Interviewer: The target is a glyoxalase, with this sequence: MPRVVHFEINADDPARAAAFYEKVFGWQIKKWEGPADYWLVTTGEQGQPGIDGGIMRRMDPHAGTYNTVDVPSVDEYTAKIKEMGGEVIMGKRSVPGVGWMAYCTDTEGNVFGLMEEDPSAE

The binder is a nanobody, numbered sequentially along its chain, and starts as: EVQLVESGGRLVRTGGSLRLSCAASGLDFDVDIMSWFRQAPGKEREVVADINLLFDSTWHADFVKGRFTISRDNAKNTVYLQMNSLKPEDTAVYYCARILLFMGRPRVHWGQGTQVTVSS

Co-folded model of the target and the binder:
Amino acid sequence: MPRVVHFEINADDPARAAAFYEKVFGWQIKKWEGPADYWLVTTGEQGQPGIDGGIMRRMDPHAGTYNTVDVPSVDEYTAKIKEMGGEVIMGKRSVPGVGWMAYCTDTEGNVFGLMEEDPSAE
Amino acid sequence: EVQLVESGGRLVRTGGSLRLSCAASGLDFDVDIMSWFRQAPGKEREVVADINLLFDSTWHADFVKGRFTISRDNAKNTVYLQMNSLKPEDTAVYYCARILLFMGRPRVHWGQGTQVTVSS
Repeated sequence: MPRVVHFEINADDPARAAAFYEKVFGWQIKKWEGPADYWLVTTGEQGQPGIDGGIMRRMDPHAGTYNTVDVPSVDEYTAKIKEMGGEVIMGKRSVPGVGWMAYCTDTEGNVFGLMEEDPSAE
Repeated sequence: EVQLVESGGRLVRTGGSLRLSCAASGLDFDVDIMSWFRQAPGKEREVVADINLLFDSTWHADFVKGRFTISRDNAKNTVYLQMNSLKPEDTAVYYCARILLFMGRPRVHWGQGTQVTVSS
């Protein structure tokens, strides 16, 4: 059964947002060592129910938080999304060694992601 | 796969202008963050500007704000860095990068770099 497995918080100032969430909830938030201003968010300990996320620079003035749904097939679910009145704004693409992703909007214009695990994706 | 080909770096005089290009090829140009970075001799690589290709939103580092502008041409799958009012401090190798932020597993692809030299 598909479920939300990740969130991306969009922020005008990612470091400021990271500090806020650390102070309020005690989340473990670490800046990614790569080139982007992206922060890796752990919201609980191993075995604690919940999902982890990220904090990124706001890339769309209207964007808040994107959810990513784990699906058995990006092809199947992008077709279902279009049929049910959503839109596919980024078609299926590989994440090498991880799987397949897509970005969509729902009937309300909210952006969300899809992921299909496939370690053989190239 | 994404392939990044930078061009346009050369010698220019202080106060001059230069346009860098980054031609990207791959399955979906429209959904990545494309960035320009620079690395001056003896310094760490630093971000200059970003563009989110899905939303066409841009960001520029303060040290280039008002002088440099990132842009894109969808028909050519190309991202540009327009550099105006160049200073000797802008001398660096400029790199194009494609950044994928996906579920806490970010990926980066780097171009080969293009040398910009600003003479006094």

How does it sit?

Designer: All structures and outcomes here are computed predictions, untested by experiment. The binder's CDR3 loop lays Leu100, Phe102 and Met103 across a hydrophobic target patch including Val95, Met101 and Met115, while its Leu101 and Pro106 meet target Tyr38. CDR2 gathers around target Met59, and binder Asp50 forms a salt bridge with target Arg57. CDR1 makes little contact.

Interviewer: What do M103F and R107Y do in the first round?

Designer: They are predicted to destabilize the complex. Phe103 loses the methionine's contacts with target Val5 and Thr68. Tyr107 trades a hydrogen bond to the backbone of target Pro96 for packing there. Either mutation could be responsible.

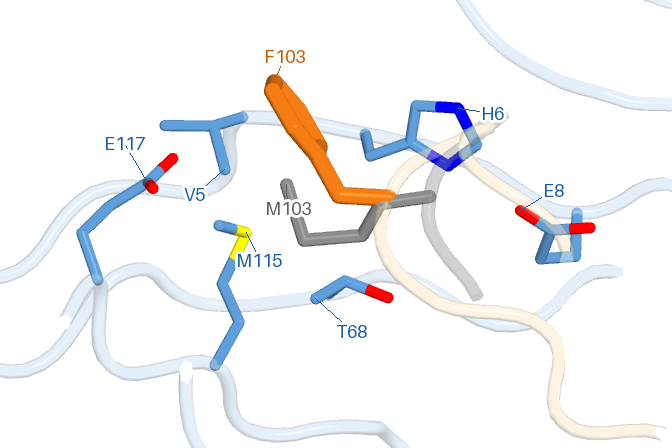
M103F near target Val5, His6 and Thr68, with the old side chain gray, the new one orange and target residues blue. The close-ups each come from a single predicted structure, whose polar contacts are dashed; a bond that most other predictions lack is treated as absent in the text.

Interviewer: And G104A with R107Y?

Designer: This pair is also predicted to be destabilizing. The backbone of binder Gly104 normally hydrogen-bonds to target His6 and Tyr38, but the mutant cannot be placed reliably, so contacts offer no explanation.

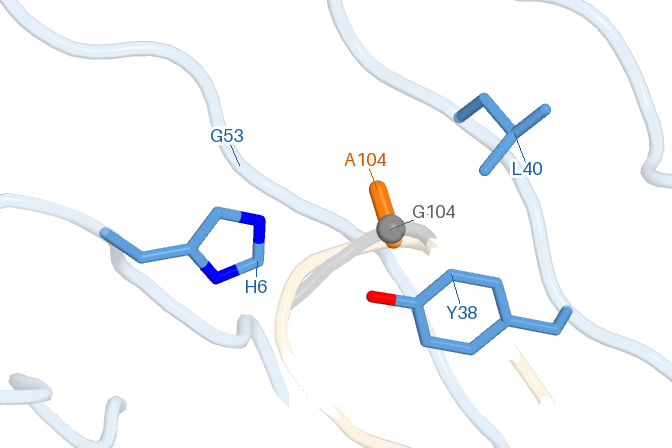
G104A beside target His6, Tyr38 and Leu40.

Interviewer: What about D28E?

Designer: Predicted stability stays about level. The longer glutamate forms a salt bridge with target Arg93, which aspartate only grazes, while binder Leu100 loses target Val95. The starting design remains the running best.

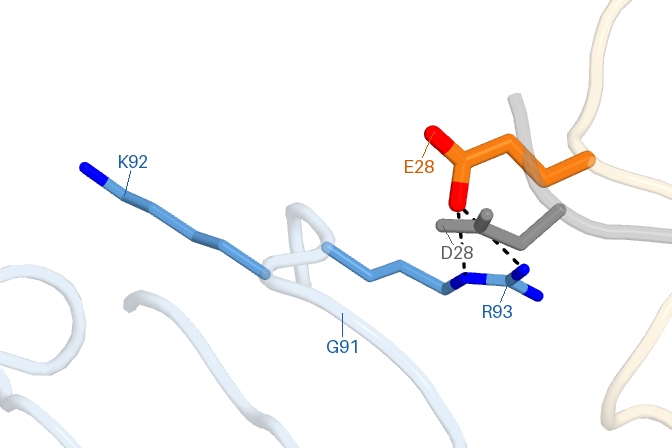
D28E near target Lys92 and Arg93.

Interviewer: How does D30I fare?

Designer: It makes no real difference to predicted stability and is set aside. Asp30 has no lasting partner, whereas isoleucine rests against target Arg93. Binder Asp32 gains a hydrogen bond to target Tyr103, but binder Val31 loses target Met90.

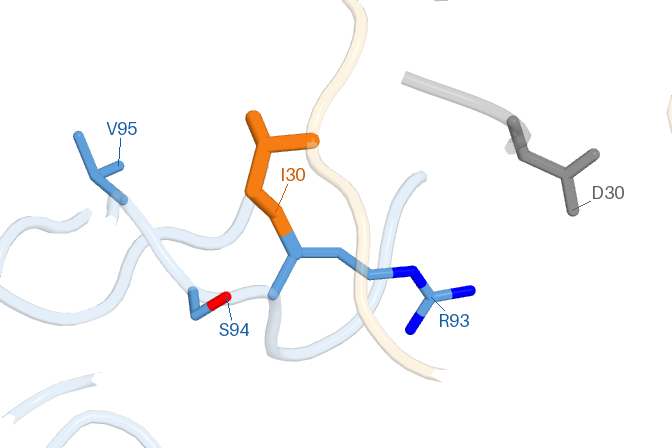
D30I near target Arg93, Ser94 and Val95, with the old binder overlaid on the new pose.

Interviewer: And D30I together with G104H?

Designer: That combination is predicted to stabilize the complex and becomes the running best. In place of glycine's backbone bonds, His104 reaches target Leu40, Val41, Thr42 and Asp52, hydrogen-bonding to the backbones of Val41 and Gly53. Ile30 now nestles against target Met90, Arg93, Met101 and Tyr103, and pairs backbone to backbone with Ser94. Since D30I alone is neutral, histidine seems to make the difference, though it may need the isoleucine.

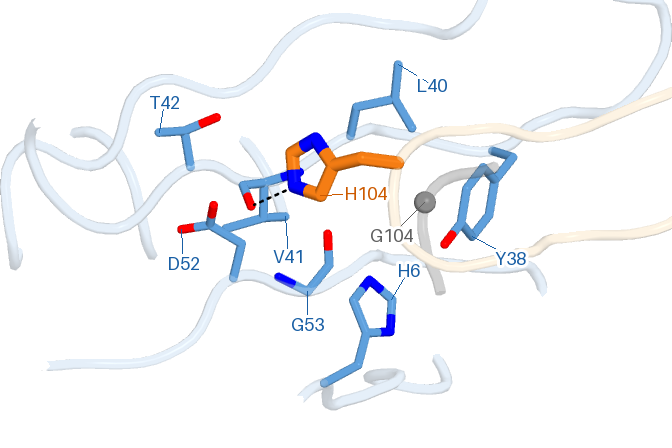
G104H among target Leu40, Val41, Asp52 and Gly53.

Interviewer: What happens with M103S and H104G?

Designer: The prediction is a destabilized complex. Serine keeps target His6 but loses Val5, and glycine gives up histidine's bonds to target Val41 and Gly53. Binder Ile30 also loses its bond to target Ser94, suggesting that CDR3 influences how CDR1 sits.

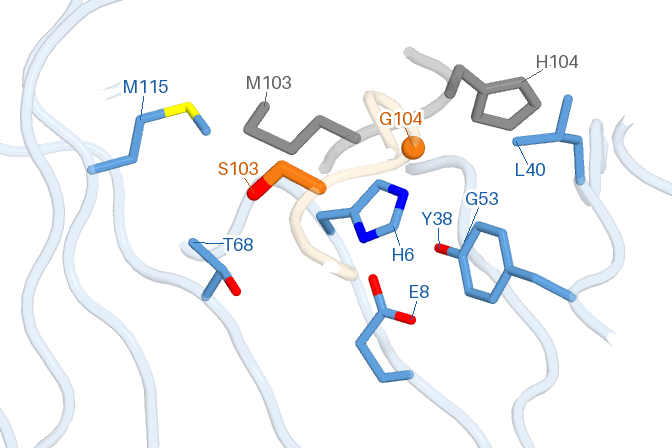
H104G and M103S near target His6, Leu40 and Gly53.

Interviewer: What about I51N and L54Y in CDR2?

Designer: They are predicted to destabilize the complex greatly. Leu54 lies against target Tyr66, Met90 and Tyr103, while tyrosine meets Ile89 instead, and CDR1 loses its backbone bonds to target Ser94. Binder position 51 hardly reaches the target either way, so any harm from asparagine may arise within the nanobody.

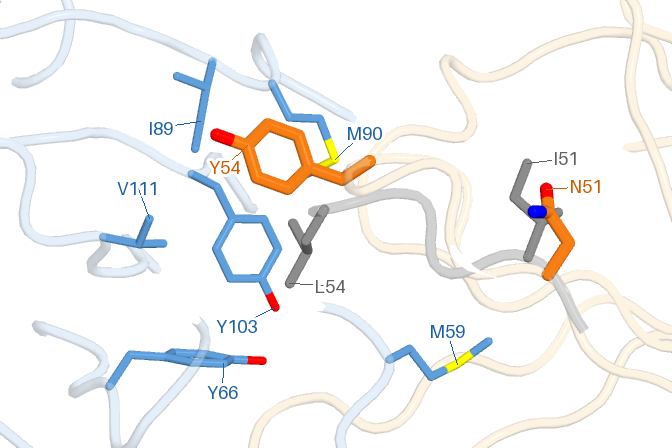
L54Y and I51N with target Met59, Tyr66, Ile89 and Tyr103.

Interviewer: And I51Y with L54I?

Designer: These are predicted to stabilize the complex, and both join the running best. Tyr51 still only brushes target Met59. Ile54 keeps target Tyr103 but sheds Tyr66 and Met90, while binder Trp59 gains target Met59. The contacts don't clearly explain the gain, and neither mutation can be credited alone.

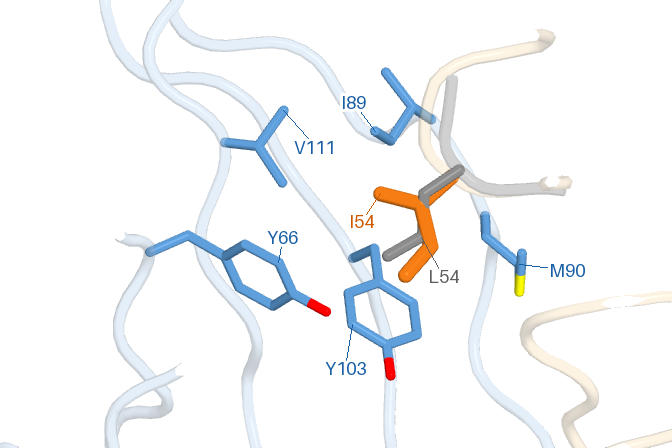
L54I near target Tyr66, Met90 and Tyr103.

Interviewer: How do D28P and S57Y turn out?

Designer: Strong destabilization is predicted. Proline removes the salt bridge that binder Asp28 now makes with target Arg93, and may constrain the loop. Tyr57 adds contact with target Pro61 but forfeits serine's hydrogen bond to Asp60. Either polar loss could matter.

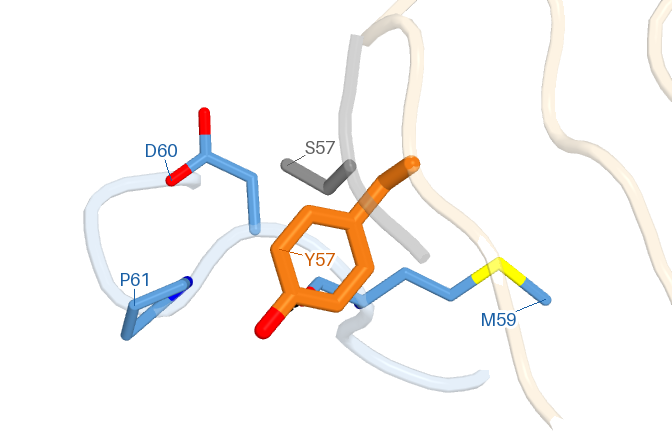
S57Y beside target Met59, Asp60 and Pro61.

Interviewer: What does P106Y do?

Designer: It is predicted to destabilize the complex. Proline fits against target Trp32, Tyr38 and Leu40, whereas tyrosine retains only Trp32. Binder Ile30 also loses part of its hold, so the larger ring may shift the whole nanobody.

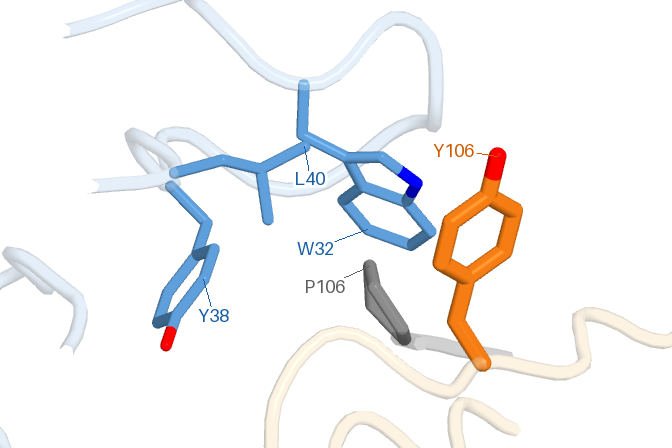
P106Y with target Trp32, Tyr38 and Leu40.

Interviewer: And the smaller P106A?

Designer: The complex is again predicted to be destabilized. Alanine also keeps only target Trp32, so bulk cannot be the whole story. Proline's compact ring probably both suits this aromatic surface and holds the loop's shape.

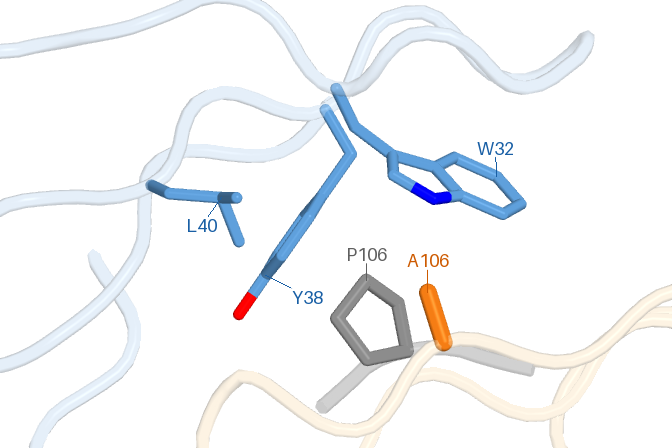
P106A with target Trp32, Tyr38 and Leu40.

Interviewer: What comes of I30D with H104G?

Designer: Reverting both is predicted to destabilize the complex severely. Aspartate touches target Arg93 in place of Met90, Met101 and Tyr103, and the Ser94 backbone bond disappears. Glycine bonds to target Tyr38 but loses histidine's contacts. This supports the value of Ile30 and His104 as a pair.

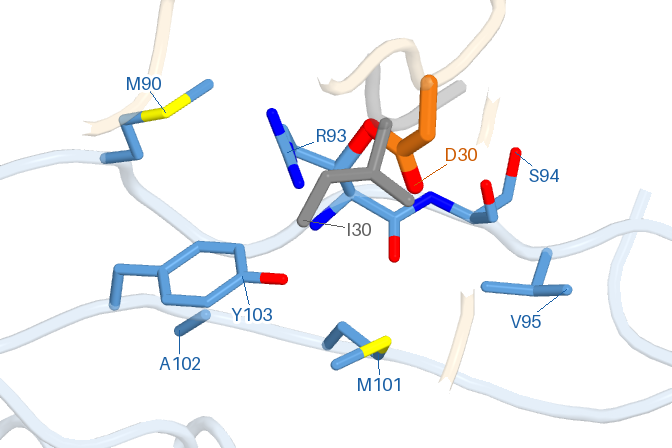
I30D near target Met90, Arg93, Met101 and Tyr103.

Interviewer: How about I30L and V31I?

Designer: Predicted stability is essentially unchanged, so neither is kept. Leucine preserves contact with target Met101 and Tyr103 and the Ser94 bond, suggesting that either aliphatic side chain serves. Binder position 31 only skims target Met90 in both versions.

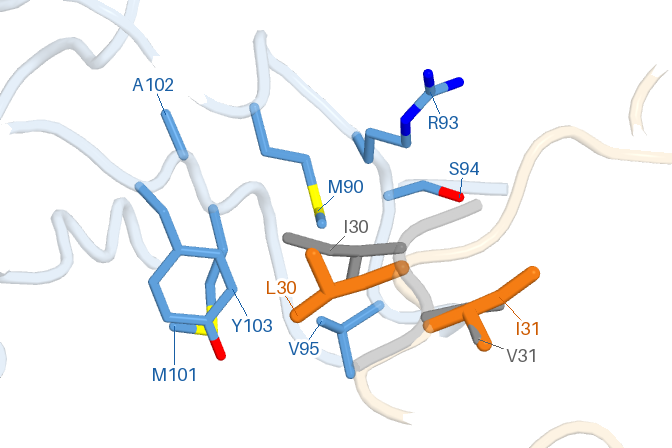
I30L and V31I near target Met90, Ser94 and Met101.

Interviewer: And W59Y with P106W?

Designer: The pair is predicted to destabilize the complex sharply. Binder Tyr59 keeps target Arg57 but loses Met59. Trp106, like the other proline replacements, holds only target Trp32, and binder Ile30 loses its bond to target Ser94. The two mutations' shares cannot be separated.

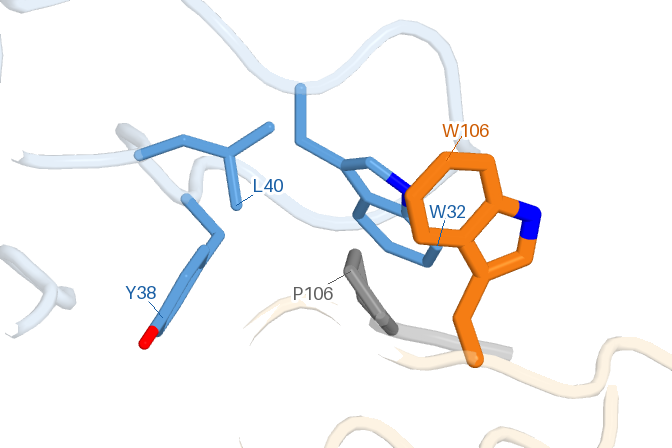
P106W with target Trp32, Tyr38 and Leu40.

Interviewer: What does L101V change?

Designer: It destabilizes the predicted complex. Leucine spans target Trp32, Tyr38 and Met56, while valine reaches only Tyr38, a contact that binder Pro106 now loses. Hydrophobic character seems insufficient here without the length.

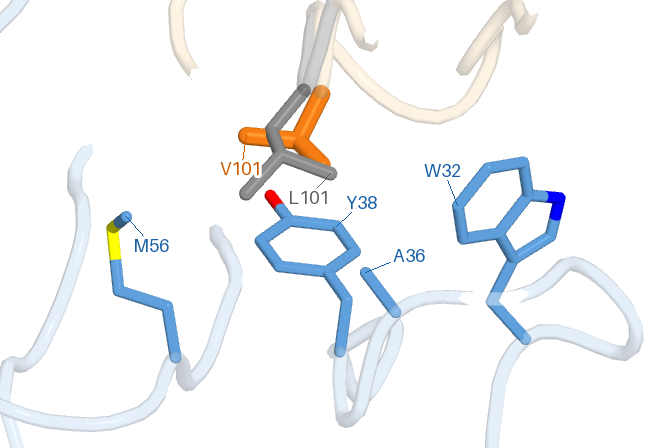
L101V among target Trp32, Tyr38 and Met56.

Interviewer: And N52S?

Designer: This mutation is predicted to stabilize the complex and is kept. Both asparagine and serine touch target Met59. Binder Ser57 exchanges packing for a hydrogen bond to that methionine's backbone, and binder Met103 regains target Met115. The smaller residue may let CDR2 settle, but both gains also appear in losing rounds, so the explanation is uncertain.

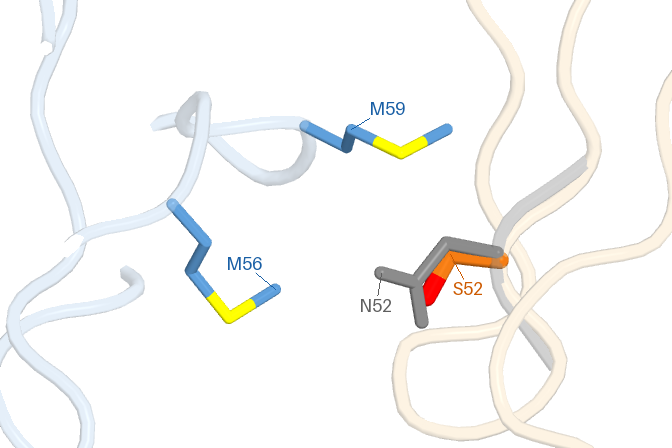
N52S beside target Met56 and Met59.

Interviewer: Which design is best overall?

Designer: The one carrying D30I, I51Y, N52S, L54I and G104H: EVQLVESGGRLVRTGGSLRLSCAASGLDFIVDIMSWFRQAPGKEREVVADYSLIFDSTWHADFVKGRFTISRDNAKNTVYLQMNSLKPEDTAVYYCARILLFMHRPRVHWGQGTQVTVSS

Its complex is predicted to be far more stable than the starting one, with moderate confidence in the modelled interface.

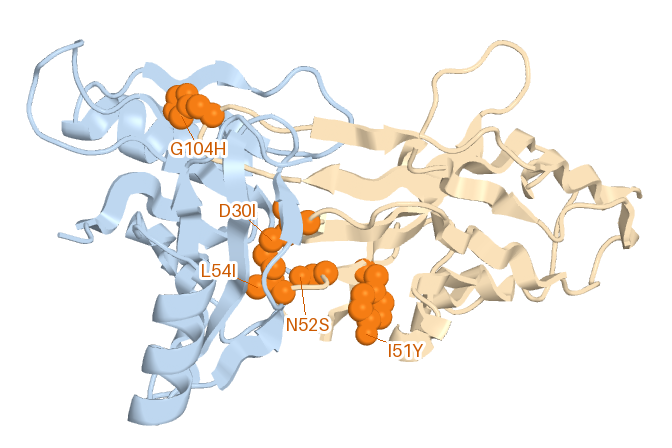
The final complex, with the target pale blue, the binder pale orange and the mutated side chains as orange spheres.

Interviewer: So what does this target want from a binder?

Designer: The predictions favor hydrophobic packing supported by hydrogen bonds to the target's backbone. In CDR3, that means leucine at 101 and proline at 106 against target Trp32 and Tyr38, with binder Phe102 and Met103 covering target Met115. They favor histidine at 104, bonding to target Val41 and Gly53, paired with isoleucine or leucine at 30 against target Met101 and Tyr103. In CDR2, they prefer a small serine at 52, and Tyr51 together with Ile54.

They argue against replacing binder Pro106 or shortening Leu101. More tentatively, since these mutations come in pairs, they disfavor proline at 28, phenylalanine or serine at 103, and tyrosine at 54, 57, 59 or 107.